# Changing a minibinder against a DUF1845 protein

The target was a DUF1845 domain-containing protein from Enterobacterales.

Target sequence: MKTKNITLVFNDIITLMMWDESHAPRPSSRDCADGQKVTFFIQRLYTASKLKKFKSRLHYVRHVLSVKAIDLITPKLLTAQQEYLDTVKTLKRTCQQLSLTNLVDDELLHKQTSVTVDILPCPPVLTFIRINQAADEANRIMYRLYKSGVVSAKEYFDERKEIFKIINQLKKDITKIAWQVENAVQEEKKREA

Starting binder sequence: SKERKELKKKVRKYGKKVLKAFEKRFKKDYSEEEYKKIQKEYERLSDKFQYYYERYQEVVKKE

In silico complex, binder last:
């Protein structure tokens, strides 16, 4: 399977920092990997789940566990994606219904940050990347509503908290599943030693 | 490279400040004017973080 270099664009600095914590580490729990690391976990699990030849029993055990892990991760990705699609659609409809003709504001576009990454373009990786971009888009729209006076500063902060809750829980869930696979493989390795 | 190490320090410095400013709103109930002040400081720090982050990425890309 071949990786592809892609460019991700972020409008929201917190969403960027949740994707790349290597330069702005959070003092939080170690049970939640950043977006880049979660992407790597999904890639490793997906690659192992698609193997057709096994060089050892340990290689086969990893395959079986990775198939199960992808089966557990997939519905979590789809649920989070749907939650963000619904959120972004609702926010966009709110902007249109309020006839916010001055919502065309290039200031947010001028503050965009681009990041390049090498990824395996497989379905669960692409879904996870789209979820990160949807969280960023939801935050971009919420900022516009705040700057237009539609929502208060408190309402803006409260909604941002809810937006981040979804992706933080998804990252925690995937991180946990990935470590469960690694721990089980290491226990099998010790038993065969 | 001294330039890369200095930029990394700036990125980490402002990253910590951005996160602190972001988290401040969750510490208590503020007035709307206080929330606006917290947001303005967050935006100022975010601009500084973005500047150093982009400069750092340019240097890493060339190296």
């Amino acid at each position: 399977m071949k990786t592809k270099n892609i460019t991700l664009v972020f409008n929201d600095i917190i969403t960027l920092m949740m994707w790349d914590e290597s330069h702005a580490p959070r003092p939080s729990s170690r049970d939640c990997a950043d977006g880049q690391k979660v992407t790597f976990f999904i890639q490793r699990l997906y690659t192992a789940s698609k193997l057709k030849k096994f060089k050892s029993r340990l290689h086969y055990v990893r395959h079986v566990l990775s198939v199960k892990a992808i089966d557990l991760i997939t519905p979590k990705l789809l649920t989070a994606q749907q939650e963000y699609l619904d959120t972004v659609k609702t926010l966009k409809r709110t902007c249109q219904q309020l006839s916010l003709t001055n919502l065309v504001d290039d200031e947010l576009l001028h503050k965009q940050t681009s990041v390049t990454v090498d990824i395996l373009p497989c379905p669960p990786v692409l879904t996870f990347i789209r979820i990160n971009q949807a969280a960023d888009e939801a935050n971009r729209i919420m900022y516009r509503l705040y700057k237009s006076g539609v929502v208060s500063a408190k309402e803006y902060f409260d909604e941002r908290k809810e937006i981040f809750k979804i992706i933080n829980q998804l990252k925690k869930d995937i991180t946990k599943i990935a470590w469960q696979v690694e721990n089980a493989v290491q226990e099998e390795k010790k038993r065969e030693a | 490279s001294k330039e890369r190490k200095e930029l990394k320090k700036k990125v980490r410095k402002y990253g910590k400040k951005v996160l602190k400013a972001f988290e401040k709103r969750f510490k208590k109930d503020y007035s709307e004017e206080e929330y606006k002040k917290i947001q303005k400081e967050y935006e100022r720090l975010s601009d500084k973080f973005q500047y150093y982050y982009e400069r750092y990425q340019e240097v890493v890309k060339k190296e």

All structures and binding outcomes here were predicted by computer, and none was measured.

## Candidate 1: Glu32→Arg + Tyr35→Phe

In the binder's second helix, Glu32 touched target Ser152 and hydrogen-bonded to the Ala153 backbone, while Tyr35 lay against target Lys154 and Phe157. Put simply, the pair was predicted to make the binder stick far less tightly. No reliable binding arrangement emerged. A positive charge near target Lys154 may have been unfavorable, but neither change was isolated.

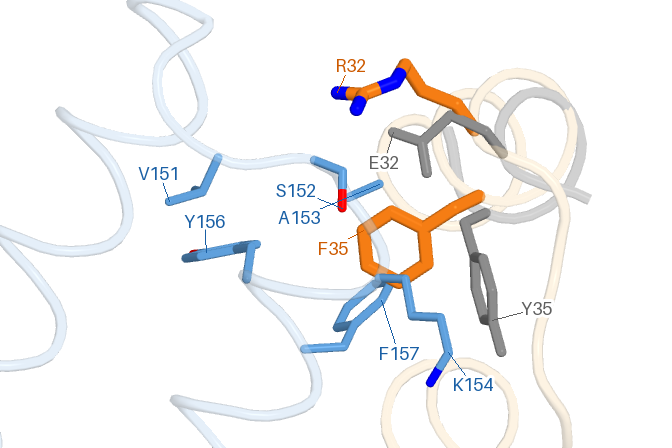
Glu32→Arg + Tyr35→Phe overlaid on the earlier pose near target Ala153, Lys154 and Phe157, with old side chains gray, new ones orange and target residues blue. These views use one predicted model apiece and draw its polar contacts as dashes; the description keeps to bonds found in a majority of the models.

## Candidate 2: Leu19→Tyr + Ser46→Asn

Leu19, in the binder's first helix, touched target Met17 and Arg26; Ser46, in the second, touched target Ile13. The mutant's predicted binding was greatly diminished. Tyr19 traded Arg26 for target Pro25, Asn46 stayed on Ile13, and binder Gln50 lost its contact with Ile13. Either larger side chain may have disturbed the local fit.

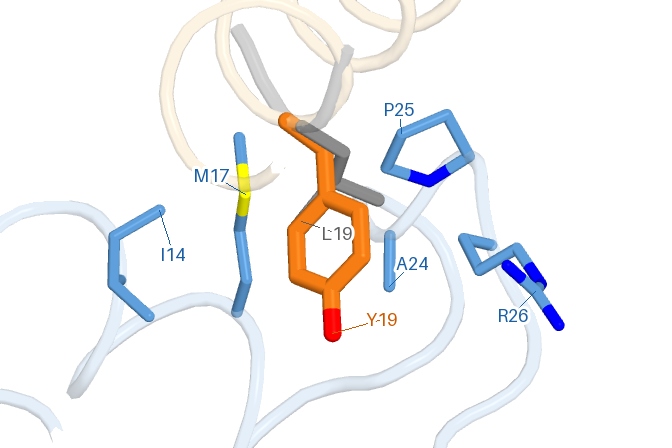
Leu19→Tyr beside target Met17, Pro25 and Arg26.

## Candidate 3: Glu32→Tyr

This change replaced only binder Glu32, the partner of target Ser152 and Ala153. The variant was predicted to associate far less readily than the working design, still the starting sequence. It could not be placed with confidence. A bulky ring was probably a poor substitute for a carboxylate at the start of a target helix, where exposed backbone amides favor hydrogen-bond acceptors.

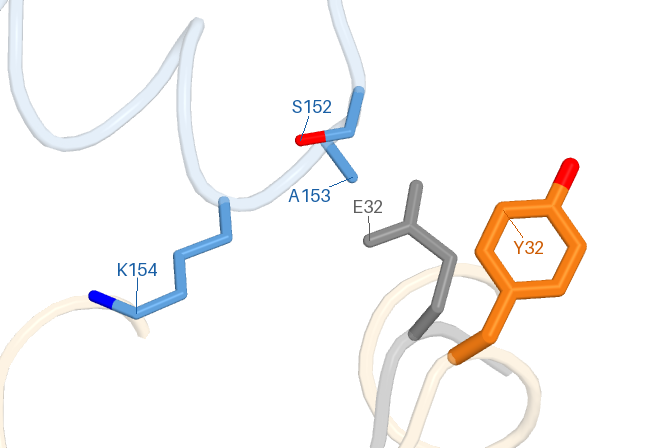
Glu32→Tyr overlaid on the earlier pose near target Ser152, Ala153 and Lys154.

## Candidate 4: Leu19→Phe + Lys36→Tyr

Binder Leu19 rested on target Met17 and Arg26, while Lys36, in the second helix, only grazed target Tyr146 and Ala153. In this model, the pair appeared to leave the binder worse at binding. Phe19 exchanged both partners for target Pro25, and Tyr36 remained peripheral. As with Tyr19, a ring may have fitted less well than leucine.

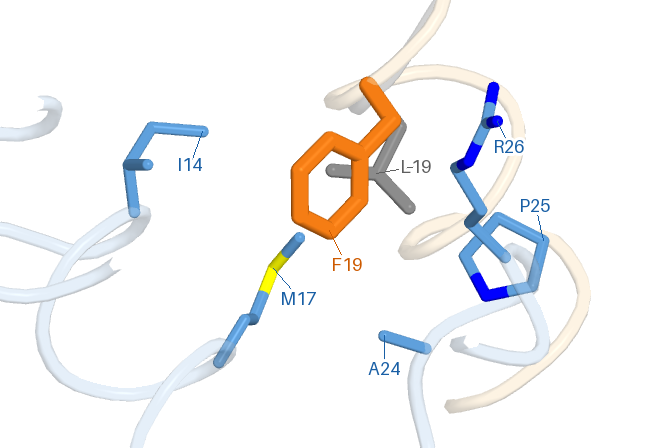
Leu19→Phe near target Met17, Pro25 and Arg26.

## Candidate 5: Asp47→Thr

Asp47, in the binder's second helix, formed a salt bridge with target Lys111. With threonine there, the modelled binder held the target about as firmly. Thr47 made no lasting contact, and binder Tyr42 lost its hydrogen bond to target Arg160. Both interactions seemed dispensable, perhaps because water could satisfy these polar groups equally well.

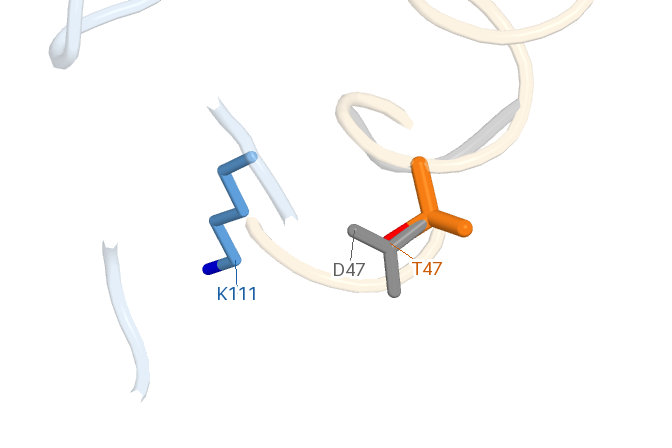
Asp47→Thr beside target Lys111.

## Candidate 6: Tyr42→Asn

Midway along the second helix, binder Tyr42 lay against target Ile14 and hydrogen-bonded to Arg160. In short, asparagine made the binder stick far less tightly in the prediction, and its placement became uncertain. Since the hydrogen bond had just proved expendable, losing the ring's nonpolar bulk was the likelier cause.

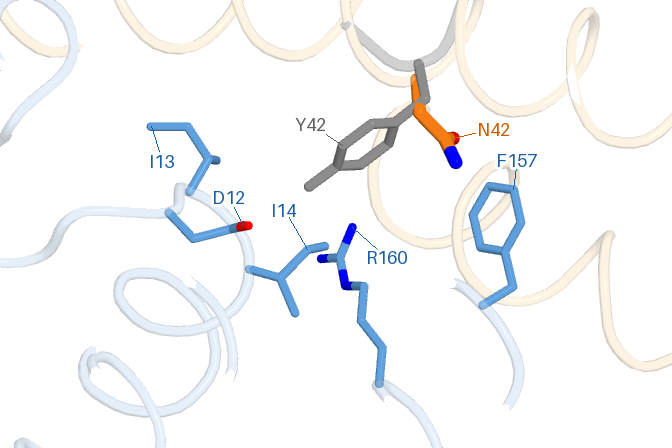
Tyr42→Asn among target Asp12, Ile14 and Arg160.

## Candidate 7: Arg25→Gln

Arg25, late in the binder's first helix, leaned on target Phe157. This mutant's predicted binding was enhanced, and it became the working design. Gln25 kept that contact, while binder Leu19 gained target Ala24 and binder Tyr35 gained target Ala153. Removing a positive charge may have eased repulsion from the target helix carrying Lys154, Arg160 and Lys161.

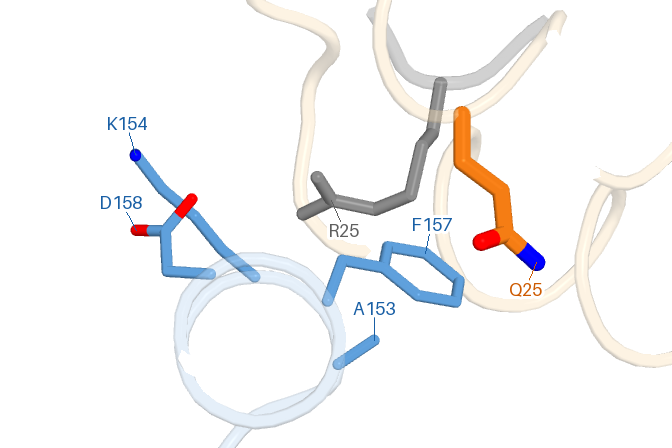
Arg25→Gln near target Lys154, Phe157 and Asp158.

## Candidate 8: Asp29→Leu + Tyr42→Ala

Asp29, in the binder's connecting loop, brushed target Lys154, and binder Tyr42 touched target Ile14. The variant was expected to associate far less readily than the working design, and no dependable complex was found. This fitted a need for a ring at position 42, although losing the loop's negative charge could also have contributed.

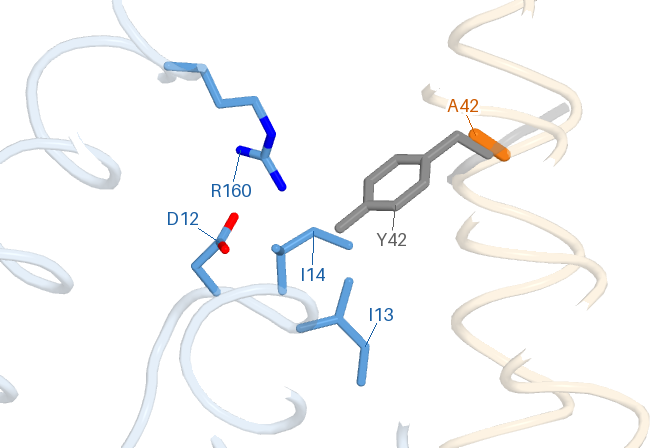
Tyr42→Ala near target Asp12, Ile13, Ile14 and Arg160.

## Candidate 9: Leu19→Ala + Gln39→Arg

Binder Leu19 now touched target Met17 and Ala24, and Gln39, in the second helix, met target Tyr146 and Phe157. The modelled changes appeared to leave the binder far worse at binding. Without a trustworthy placement, contacts could not explain why. Alanine may have left a gap, or arginine may have been repelled by target Arg160.

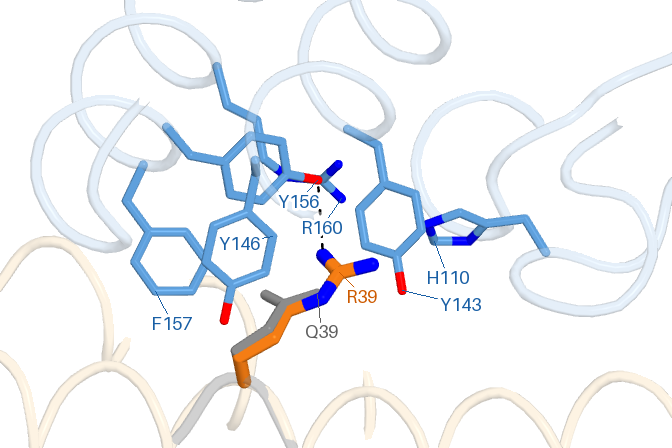
Gln39→Arg among target Tyr146, Phe157 and Arg160.

## Candidate 10: Lys16→Leu + Glu32→Gln

Lys16, in the binder's first helix, touched target Pro25, while binder Glu32 engaged target Ser152 and Ala153. With both replaced, the binder was predicted to hold the target less firmly. Leu16 still met Pro25; Gln32 kept the backbone hydrogen bond but lost its packing. The acidic charge may have mattered, though binder Arg12 also lost its bond to target Ser22.

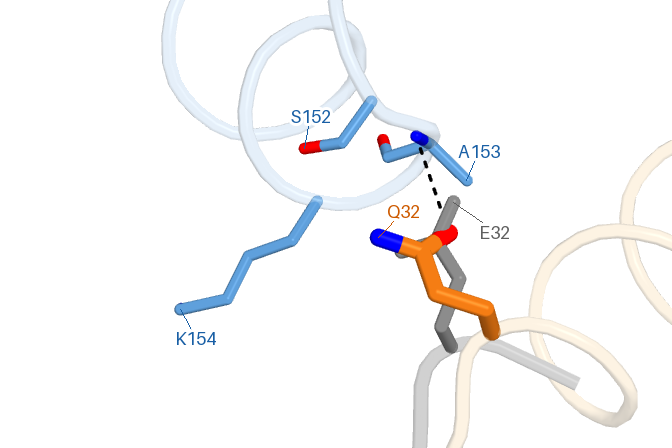
Glu32→Gln beside target Ser152, Ala153 and Lys154.

## Candidate 11: Gln25→Phe

Binder Gln25 lay against target Phe157. Put simply, phenylalanine was predicted to make the binder stick about as before. Phe25 touched the same ring, while binder Gln39 shifted from it to target Tyr156. Two very different neutral residues served similarly, suggesting that shedding arginine had mattered more than the choice of replacement.

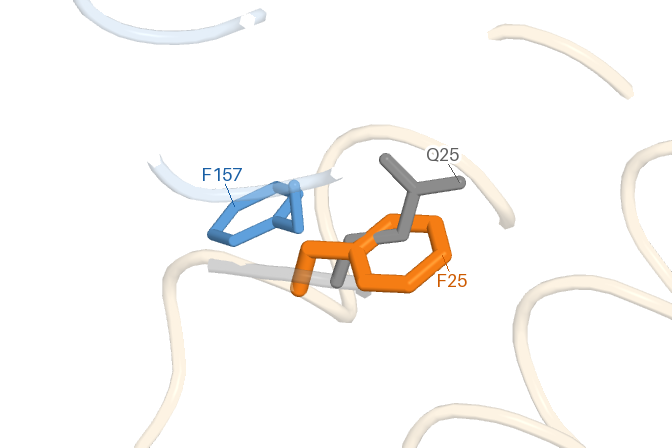
Gln25→Phe beside target Phe157.

## Candidate 12: Asp47→Ala + Gln57→Lys

Binder Asp47 no longer had a steady partner, and Gln57, late in the second helix, hydrogen-bonded to the backbone of target Ser114. The double mutant showed enhanced predicted binding and became the working design.

Ala47 made no lasting contact, and Lys57 kept the backbone bond. Elsewhere, binder Val18, Phe22 and Tyr42 gained contacts with target Ile13, Arg160 and Asp12, respectively, while some other contacts disappeared. Alanine may have stabilized the helix, but the local contacts did not explain the gain, and neither change could be credited alone.

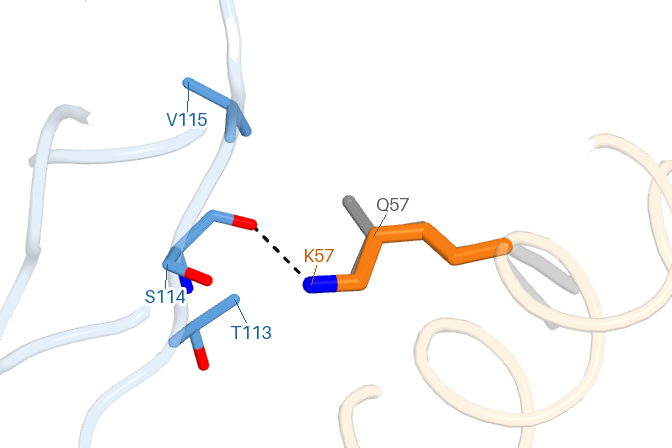
Gln57→Lys beside target Thr113, Ser114 and Val115.

## Candidate 13: Lys8→Asn + Tyr53→Ser

Lys8, in the binder's first helix, skimmed target Ser22 and His23; Tyr53, in the second, covered target Leu16, His23 and Thr113. The variant was computed to associate far less readily than the working design. Neither new residue held a contact. Losing the broad tyrosine surface was probably the greater cost, since Lys8 had touched so little.

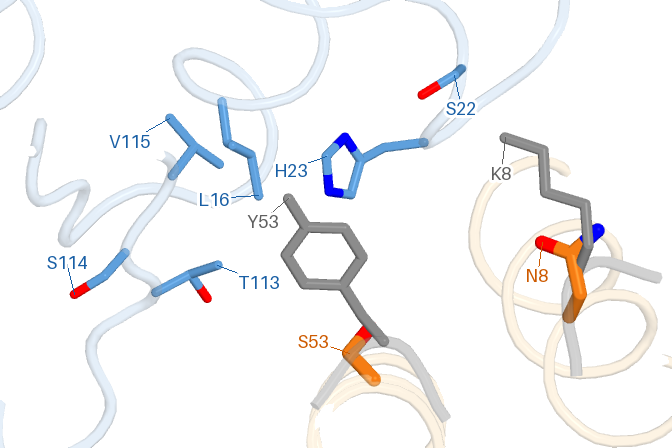
Lys8→Asn + Tyr53→Ser near target Leu16, Ser22, His23 and Thr113.

## Candidate 14: Tyr42→Phe + Glu54→Leu

Binder Tyr42 now hydrogen-bonded to target Asp12 and the Ile14 backbone, while Glu54, farther along the same helix, scarcely reached target Thr113. In this model, the pair appeared to leave binding no better or worse. Phe42 settled against target Ile13 and Ile14, and Leu54 against Thr113. The ring seemed more important than its hydroxyl, although the new packing might have offset a loss.

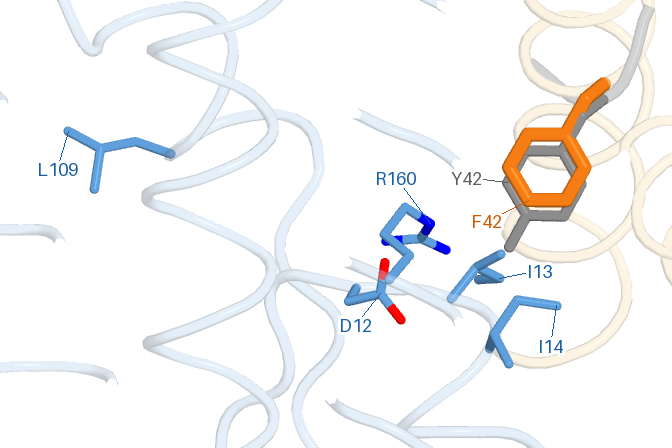
Tyr42→Phe among target Asp12, Ile13 and Ile14.

## Candidate 15: Tyr35→Arg + Lys36→Glu

Binder Tyr35 lay across target Ala153, Lys154 and Phe157, while binder Lys36 hardly reached target Tyr146 and Ala153. With these changes, the modelled binder held the target more firmly, and both entered the working design.

Arg35 kept tyrosine's partners, Glu36 touched and hydrogen-bonded to Tyr146, and binder Ile38 reached Phe157. Arginine's long stem plausibly stood in for the ring while glutamate offered an acceptor for the target's hydroxyl, but their contributions were not separated.

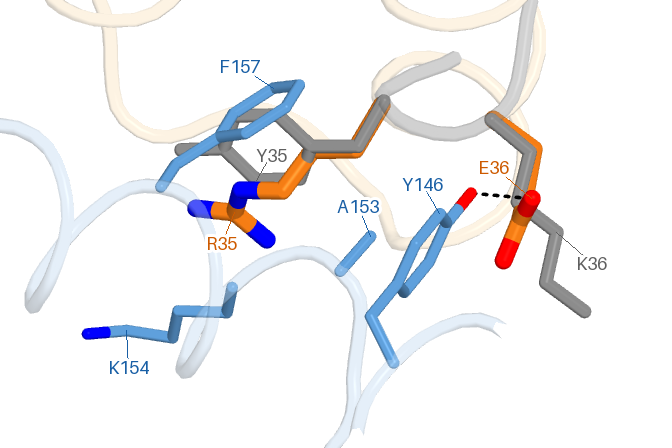
Tyr35→Arg + Lys36→Glu near target Tyr146, Ala153, Lys154 and Phe157.

## Candidate 16: Val11→Leu + Glu36→Arg

Val11, in the binder's first helix, touched target His23, and binder Glu36 bonded to target Tyr146. In short, the altered binder was predicted to stick much as before. Leu11 stayed on His23, whereas Arg36 only grazed Tyr146 and Ala153. The Glu36 hydrogen bond therefore seemed unnecessary, or its loss was balanced by packing gained elsewhere.

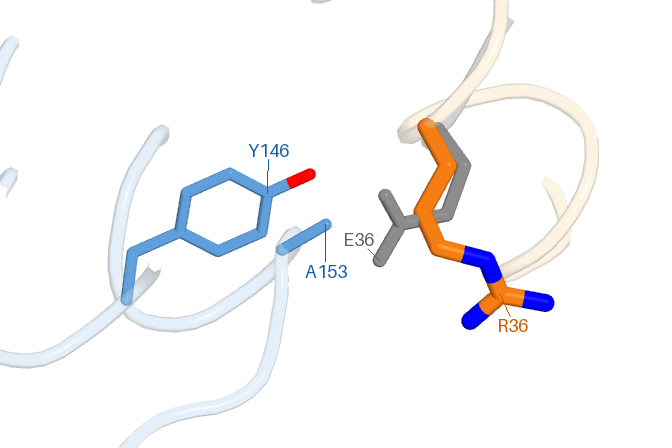
Glu36→Arg beside target Tyr146 and Ala153.

## Candidate 17: Arg12→Tyr + Phe22→Leu

In the binder's first helix, Arg12 bonded to the backbone of target Ser22 and touched His23 and Pro25. Binder Phe22 nestled among target Ile14, Met18, Arg160 and Phe164. The mutant's predicted binding was diminished. Tyr12 retained only Pro25, and Leu22 only Ile14 and Phe164. The lost hydrogen bond, the smaller hydrophobic side chain or both could have been responsible.

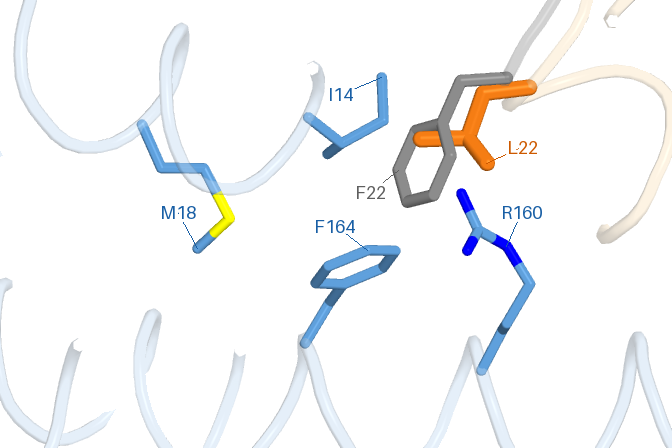
Phe22→Leu among target Ile14, Met18, Arg160 and Phe164.

## Candidate 18: Arg35→Lys + Glu36→Ile

Binder Arg35 spanned target Ala153, Lys154 and Phe157, and its neighbor Glu36 bonded to target Tyr146. The variant was predicted to associate about as readily as the working design, which was retained. Lys35 preserved the packing, while Ile36 made only glancing contact. A long basic side chain seemed to suit position 35, with position 36 again tolerant.

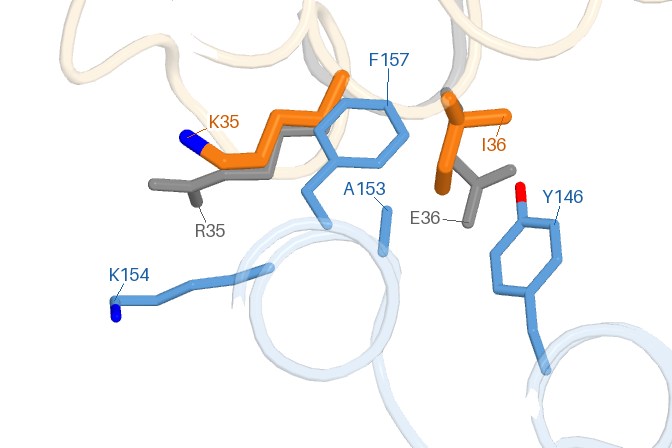
Arg35→Lys + Glu36→Ile near target Tyr146, Ala153, Lys154 and Phe157.

## The final design

The best design came from candidate 15 and carried Arg25→Gln + Tyr35→Arg + Lys36→Glu + Asp47→Ala + Gln57→Lys. Its interface was modelled with confidence, and its predicted binding was far better than that of the starting design.

Final binder sequence: SKERKELKKKVRKYGKKVLKAFEKQFKKDYSEEEREKIQKEYERLSAKFQYYYERYKEVVKKE

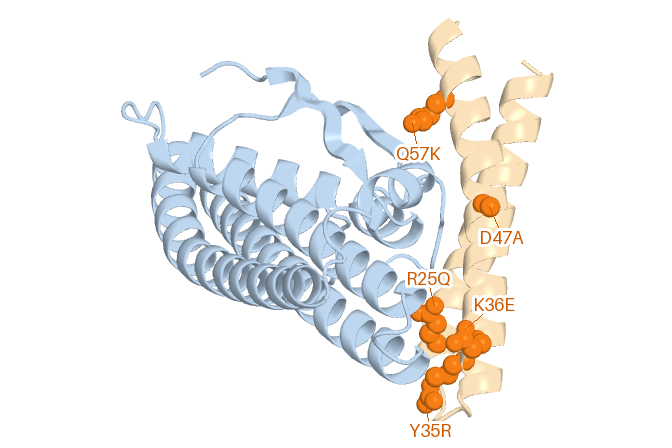
The final complex, with the target pale blue, the binder pale orange and side chains differing from the start as orange spheres.

## What the target wanted from a binder

The predictions favored aromatic side chains against the target's hydrophobic stretch from Ile13 to Met18. The clearest case was a ring at binder position 42, with paired changes also supporting Phe22 and Tyr53. They likewise favored binder Glu32 against the backbone of target Ala153, and a neutral residue at position 25 beside target Phe157.

Less directly, they supported keeping binder Arg12, Leu19 and Gln39, using arginine or lysine at 35, and pairing Ala47 with Lys57. Positions 36 and 47 tolerated varied side chains.

The changes to avoid were shrinking the binder's key rings, replacing Glu32 and, on the evidence of paired changes, putting a ring at position 19. Overall, predicted binding withstood the loss of individual polar bonds between side chains better than the loss of broad packing surfaces.